Researcher: The binder covers a patch of beta strands and flanking loops on a DUF3000 family protein from Cutibacterium.

Target: MYPVDFEELRSRILKYSWSSKLEVREIPAPTRISPFSVAIEGSVIIKGDELGSGRLILLHNPSGSEAWRGTSRFVAMIRAEVDPSMASDPLVGNVAWSWLTDSLDTHHALRHAEAGTVTSVVSRPFGQLAADPESNHIEVRASWTPTFSTAEDVDSHAESWSDLCLLSCGVSPIPDEITAISPRRAKLA

Starting minibinder: MVKLSDLGPLSEFLLIELHFHFEENPKSSPEAIKVFEKIKDKILKMVPEENREEIRKQLEEIKYD

The two are predicted to dock like this:
């Protein structure tokens, strides 16, 4: 077994068949963190409205990184509009984190060294801005070290990032012919 | 030699945020430059003192223009 070529991983990410609910494009990748990288941005679009967006970055250093305990690193950054009850829920961080870890498990995305933060933001306008609407969003920042045996292994990580983007926006990643698990489960987690 | 890729997850997020701020603001206002310098300072404070000079040199290669 020889190491998977980064260009094969990059090409596979850029050609991935994304959910119809997620509009994905390549964006300029960081050039100063690792010798090789690729970055994409997805927008969750429902009936012409963007409910949130996410970025997925794959970093690669053939020399490895002790911080990653590996040679590759995924970094995900999601921003999603949520209703006020979700933004104020003290469990929102646990729920959002579980969306990522459960999806990685469901798709059998082999990985380790998961780390991240979930930030809730509530903005209430006052004074001259008092007529403006309140805004509520969450920001999920996550990174993890994948294990790649073949370039096809990237698919499970890509699908998990897609799931996280959709779930963060309150959108089911499950196809219409398979009923999603109850919305009350997302609220309780 | 310690590299930017050897830093921990919080520095990793800050470095990627710094990258996107540069992409969104390539001709940075004085206010944006202050934000960029604060992000770089946060990263340096997370780096063990023996490695700070090497990481600072690498961060200085990231330009605002």
């Amino acid at each position: 077994m020889y190491p998977v070529d980064f260009e094969e991983l990059r090409s596979r990410i850029l050609k991935y068949s994304w959910s119809s609910k997620l509009e994905v494009r390549e964006i300029p990748a960081p050039t100063r963190i690792s010798p090789f990288s690729v970055a994409i941005e997805g927008s969750v679009i429902i009936k012409g409205d963007e409910l949130g967006s996410g970025r997925l970055i794959l970093l690669h250093n053939p020399s490895g990184s002790e911080a990653w305990r590996g040679t590759s690193r995924f970094v995900a950054m999601i921003r999603a509009e949520v209703d006020p009850s979700m933004a104020s829920d003290p469990l929102v961080g646990n729920v959002a984190w579980s969306w990522l870890t459960d999806s990685l498990d469901t798709h059998h995305a082999l990985r380790h060294a998961e780390a991240g933060t979930v930030t809730s933001v509530v903005s209430r306008p006052f004074g001259q801005l008092a007529a403006d609407p309140e805004s509520n969003h969450i920001e999920v920042r996550a990174s993890w070290t994948p294990t790649f045996s073949t370039a096809e292994d990237v698919d499970s990580h890509a699908e998990s990032w897609s799931d996280l983007c959709l779930l963060s926006c309150g959108v089911s990643p499950i196809p219409d012919e398979i009923t999603a698990i109850s919305p009350r489960r997302a609220k309780l987690a | 030699m310690v590299k930017l890729s050897d830093l921990g997850p919080l520095s990793e997020f800050l470095l990627i945020e710094l990258h996107f701020h540069f992409e969104e603001n390539p001709k940075s206002s004085p206010e944006a430059i202050k934000v960029f310098e604060k992000i770089k300072d946060k990263i340096l404070k997370m780096v063990p003192e023996e490695n700070r000079e090497e990481i600072r040199k690498q961060l200085e290669e990231i330009k605002y223009d």

Modeller: The binder's first helix lies across those strands, while both ends of its chain meet the loop carrying target R32. Every structure and binding effect here is computed, not measured.

Researcher: Should I worry that changing the binder with L4M, L7A, E12I and E61Q might wreck binding?

Modeller: Yes, predicted binding worsens greatly, so the start remains the working design. Originally, E12 pairs with target R73 and hydrogen-bonds to target W68 and S143, while L4 and E61 meet target R32. The variant has no reliable pose to reveal which change matters.

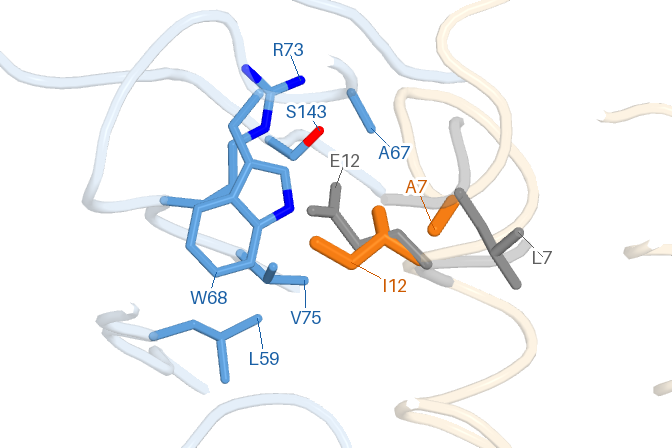
E12I and L7A near target A67, W68 and R73, with old side chains gray, new ones orange and target residues blue. These views use one predicted model apiece and draw its polar contacts as dashes; only those that persist from model to model count as bonds in the text.

Researcher: Up, down or flat after L4F, F20T and E24K?

Modeller: Sharply down in the prediction, so we discard them. F20 covers target I27, R55 and I57, and E24 pairs with that arginine. The new placement is uncertain, but threonine probably covers less, and lysine may be repelled.

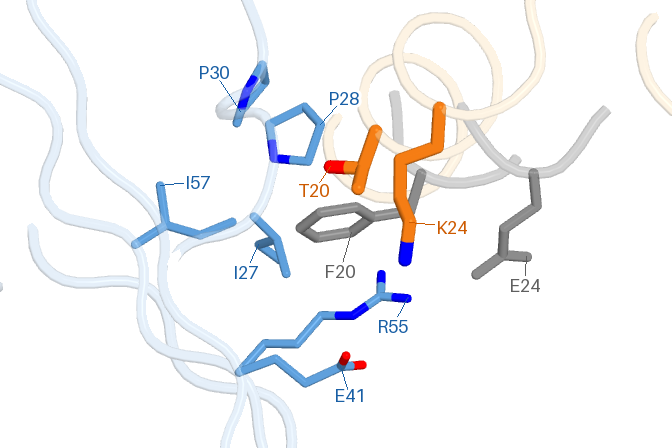
F20T and E24K near target I27, R55 and I57.

Researcher: Evaluate E23Q with K45S: better, worse or equivalent?

Modeller: A far better predicted binder, and the new working design. Q23 still rests against target P28, and its amide donates a hydrogen bond to that backbone, which charged glutamate cannot. Binder D65 gains a salt bridge to target R32, while S5 loses a hydrogen bond to target W68. Position 45 makes no lasting contact, though either change could contribute.

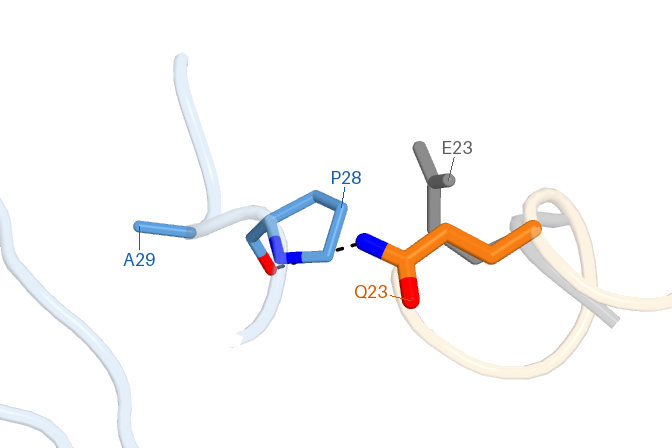
E23Q beside target P28 and A29.

Researcher: With Q58H and D65F, is binding tightened or loosened?

Modeller: Greatly loosened, by the prediction, so neither stays. Q58 has no stable contact, whereas D65 pairs with target R32. Losing that charge may hurt, but the variant cannot be placed reliably.

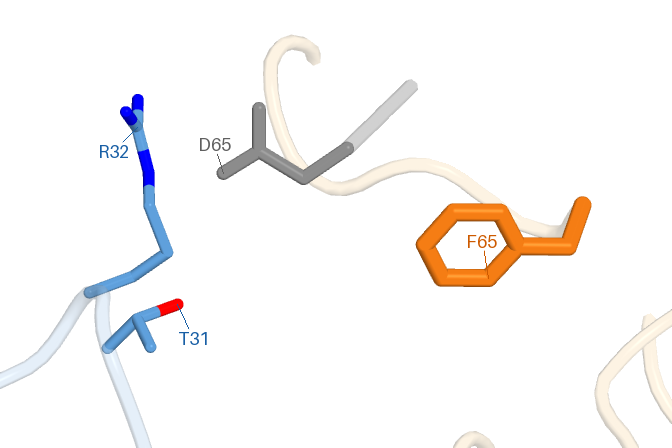
D65F near target T31 and R32, laid onto the earlier design's pose.

Researcher: Could D6H, E12F, F13D and Q23S damage binding?

Modeller: Yes, severely in the prediction, and we drop them. The polar bonds from E12 and Q23 are at risk, and aspartate replaces a ring lying against target V75 and M77. Burying a charge there is plausibly costly, though no dependable pose emerges.

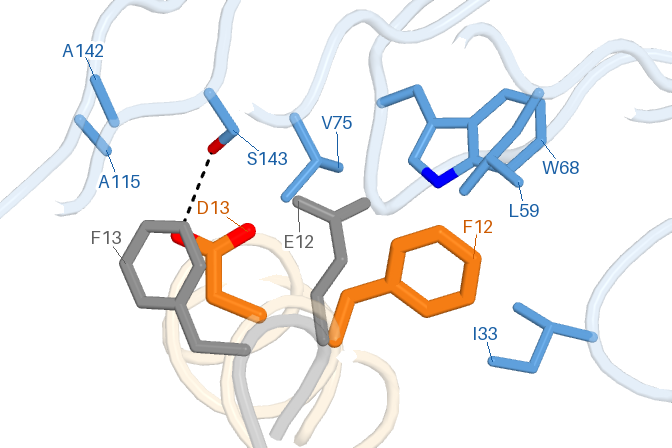
F13D and E12F near target W68, V75 and S143.

Researcher: Which way does binding go after P9I and F13K?

Modeller: Far down, as modelled, so both go. P9 touches target A115, and F13 covers the strands. The new pose is unresolved, but position 13 may dislike either charge.

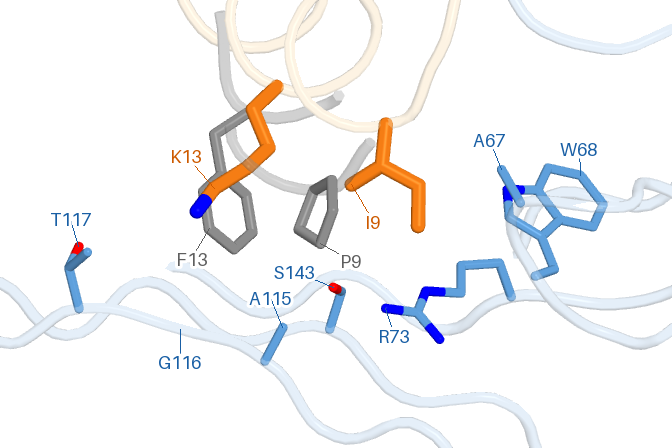
F13K and P9I near target A115, G116 and S143.

Researcher: How do you rate L14M, E17D and S28D?

Modeller: A better predicted binder, so all three carry forward. The shorter D17 keeps the salt bridge to target R141 but leaves target M77. Binder H19 gains contact with target P28 as Q23 loses its hydrogen bond there. Positions 14 and 28 have no steady partners, and the contacts don't clearly explain the gain.

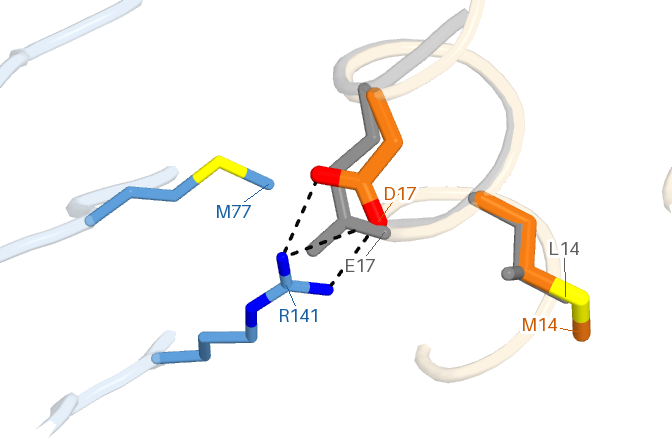
E17D and L14M with target M77 and R141.

Researcher: Tighter or looser with V2I, E12L, V35F and M46R?

Modeller: Tighter, by the prediction, and this becomes the working design. Position 12 trades polar bonds to target W68, R73 and S143 for packing against target I33, L59 and V75. Leucine seems suited to that greasy patch. The other changes make no sustained target contact but may share the credit.

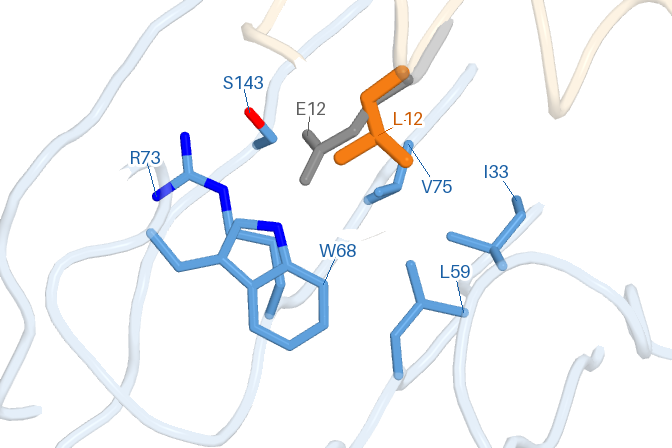
E12L among target I33, L59, R73 and V75.

Researcher: Should E24I with E61D worry me?

Modeller: No, predicted binding is about the same, and the working design stands. The salt bridges from E24 to target R55 and from E61 to target R32 both disappear, suggesting neither is essential.

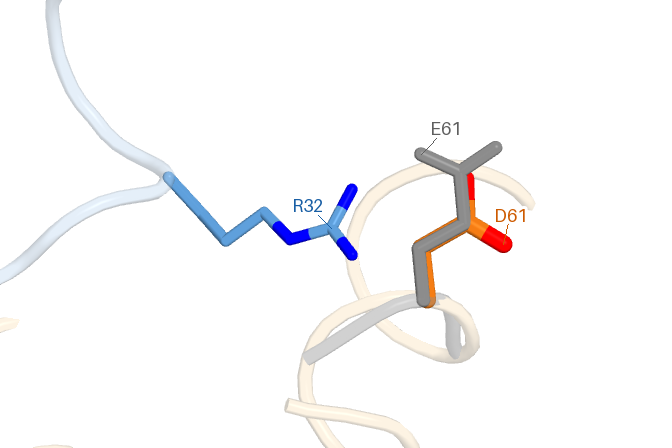
E61D beside target R32.

Researcher: Up, down or flat with L7A, F13W, E24K and E61R?

Modeller: Steeply down, as computed, so none is kept. The bulkier W13 loses phenylalanine's contacts with target V75 and M77. K24 puts positive charge beside target R55, and R61 only grazes target R32, which binder L4 leaves. Position 7 still skims target A67. Poor fit and repulsion could both contribute.

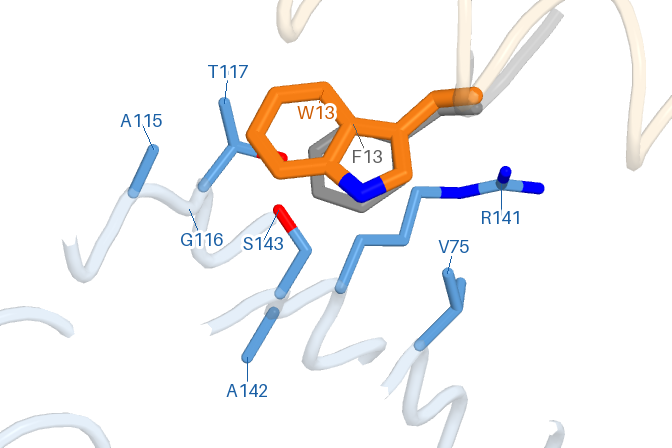
F13W near target V75, A115 and R141.

Researcher: Better, worse or equivalent with L10Y and E61Y?

Modeller: Equivalent in the prediction, so we adopt neither. Y10 makes fuller contact with target T117. Y61 replaces a salt bridge with packing against target R32, while binder L4 loses its contact there. These effects may cancel.

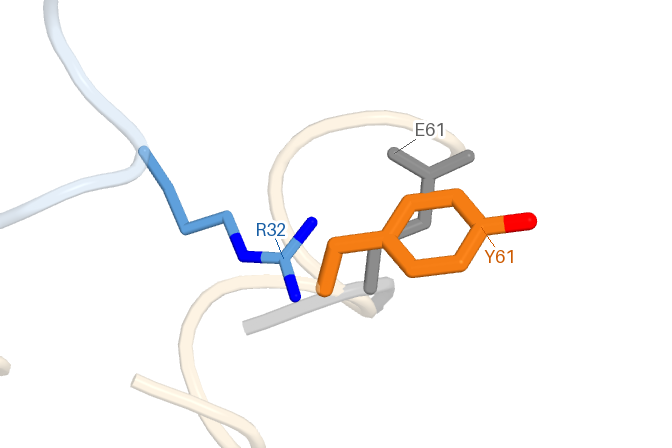
E61Y beside target R32.

Researcher: Do P9L and F20Y tighten or loosen binding?

Modeller: They are predicted to loosen it and are set aside. Position 9 shifts from target A115 to target A67 and R73. Y20 hydrogen-bonds to the backbone of target P28 but leaves target I57, perhaps a poor exchange for nonpolar packing.

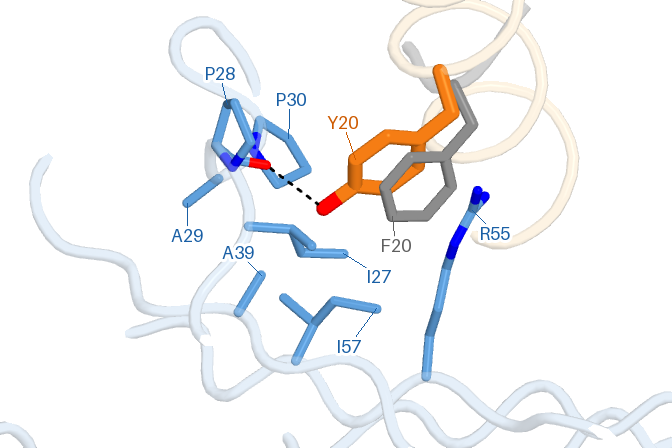
F20Y near target I27, P28 and I57.

Researcher: Are S5R, I16A, E61R and D65E cause for concern?

Modeller: Yes, modelled binding worsens, so we leave them out. R5 loses serine's hydrogen bonds to target I33 and N61. Where I16 reaches target I33, I57, V75 and M77, alanine reaches only M77, probably leaving a gap. R61 touches target R32 without a salt bridge, while E65 preserves aspartate's contacts.

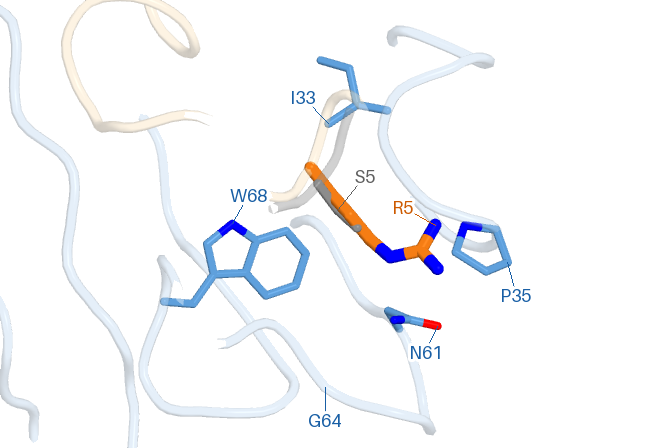
S5R near target I33, N61 and W68.

Researcher: Does binding rise, fall or hold after D6H, L12E, Q23I and E24I?

Modeller: It is predicted to fall a long way, and the working design stays. E12 regains bonds to target W68 and R73 but gives up leucine's packing. Binder S5 loses its bonds to target I33 and N61, and I24 cannot pair with target R55. This fits a preference for leucine at 12 without isolating it.

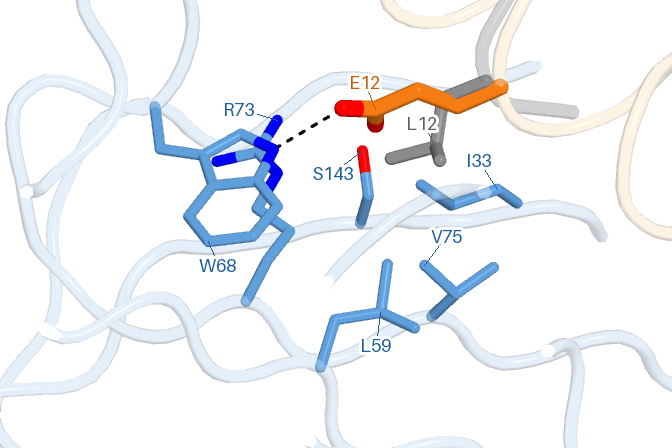
L12E among target I33, W68, R73 and V75.

Researcher: What is the verdict on D17E with H19Y?

Modeller: An equivalent predicted binder, so neither carries forward. E17 keeps the bridge to target R141 and reaches target M77. Y19 hydrogen-bonds to the target backbone at R32 instead of P28, apparently a fair trade.

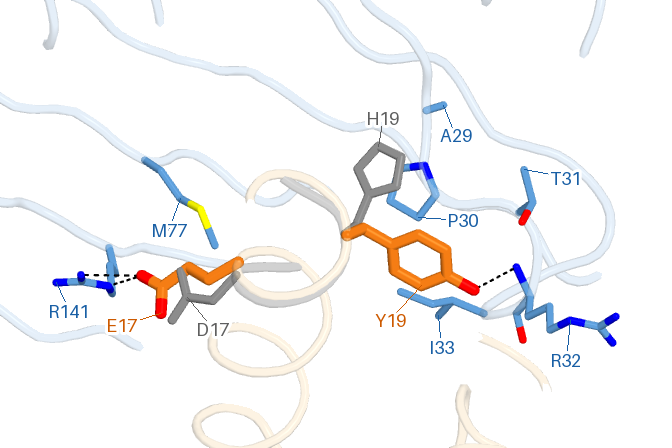
H19Y and D17E near target P30, R32, M77 and R141.

Researcher: Is binding tightened or loosened by I16W and I62Q?

Modeller: Much loosened, as modelled, so both are dropped. W16 loses isoleucine's contact with target I33, and binder F13 loses target M77, suggesting the large ring crowds the helix. Q62 still touches target R32, but binder L4 no longer does.

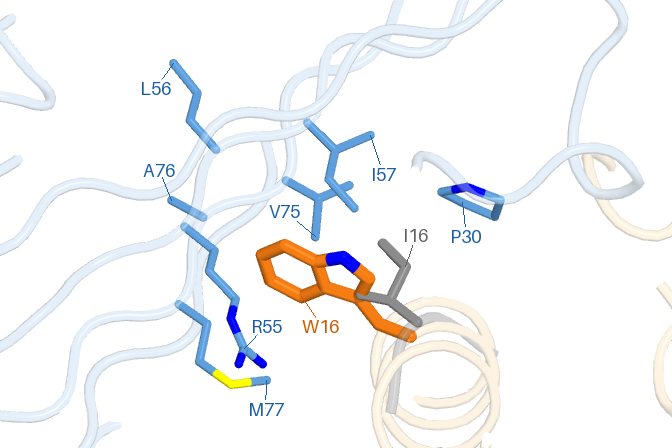
I16W near target I57, V75 and M77.

Researcher: Might D6N, H19Y and E24R wreck binding?

Modeller: Yes, predicted binding is far worse, and none stays. D6 only brushes the target around S65, and H19Y is tolerated in an earlier round. That casts suspicion on R24 facing target R55, though there is no trustworthy pose to check.

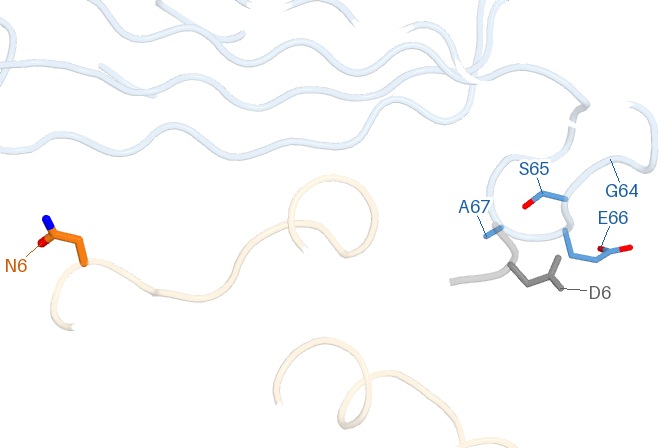
D6N near target S65, E66 and A67, laid onto the earlier design's pose.

Researcher: Which design is best overall?

Modeller: The one carrying V2I, E12L, L14M, E17D, E23Q, S28D, V35F, K45S and M46R. It is predicted to bind far better than the start, with a confidently modelled interface.

Final design: MIKLSDLGPLSLFMLIDLHFHFQENPKDSPEAIKFFEKIKDKILSRVPEENREEIRKQLEEIKYD

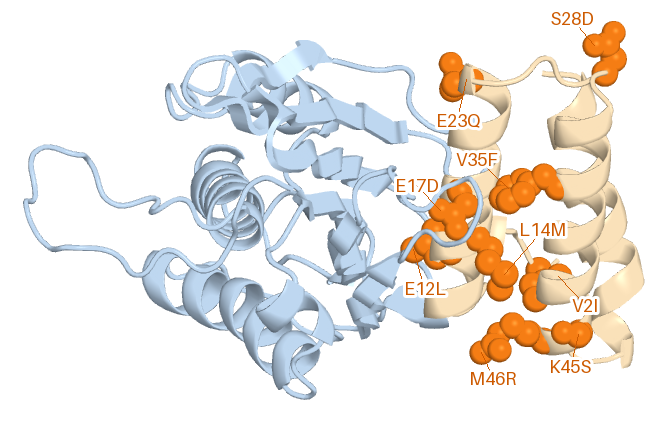
The final complex, with the target pale blue, the binder pale orange and side chains that differ from the start as orange spheres.

Researcher: What does this target want from a binder?

Modeller: The predictions favor a closely fitted nonpolar helix face, with L12, F13, I16 and F20 covering target I27, I33, I57, L59, V75 and M77. Around it, they favor a small hydrogen-bonding S5 near target N61, H19 and neutral Q23 by target P28, an acid at 17 for target R141, and an acid at 65 for target R32, which binder L4 and I62 also touch. The salt bridges from 24 and 61 look dispensable.

Because changes come in groups, the warnings are inferences. Avoid charge or tryptophan at 13, much smaller or larger residues at 16, and positive charge at 24 or 61, opposite target arginines. Nor is any greasy residue sure to suit 12: isoleucine and phenylalanine appear there only in designs predicted to bind far worse.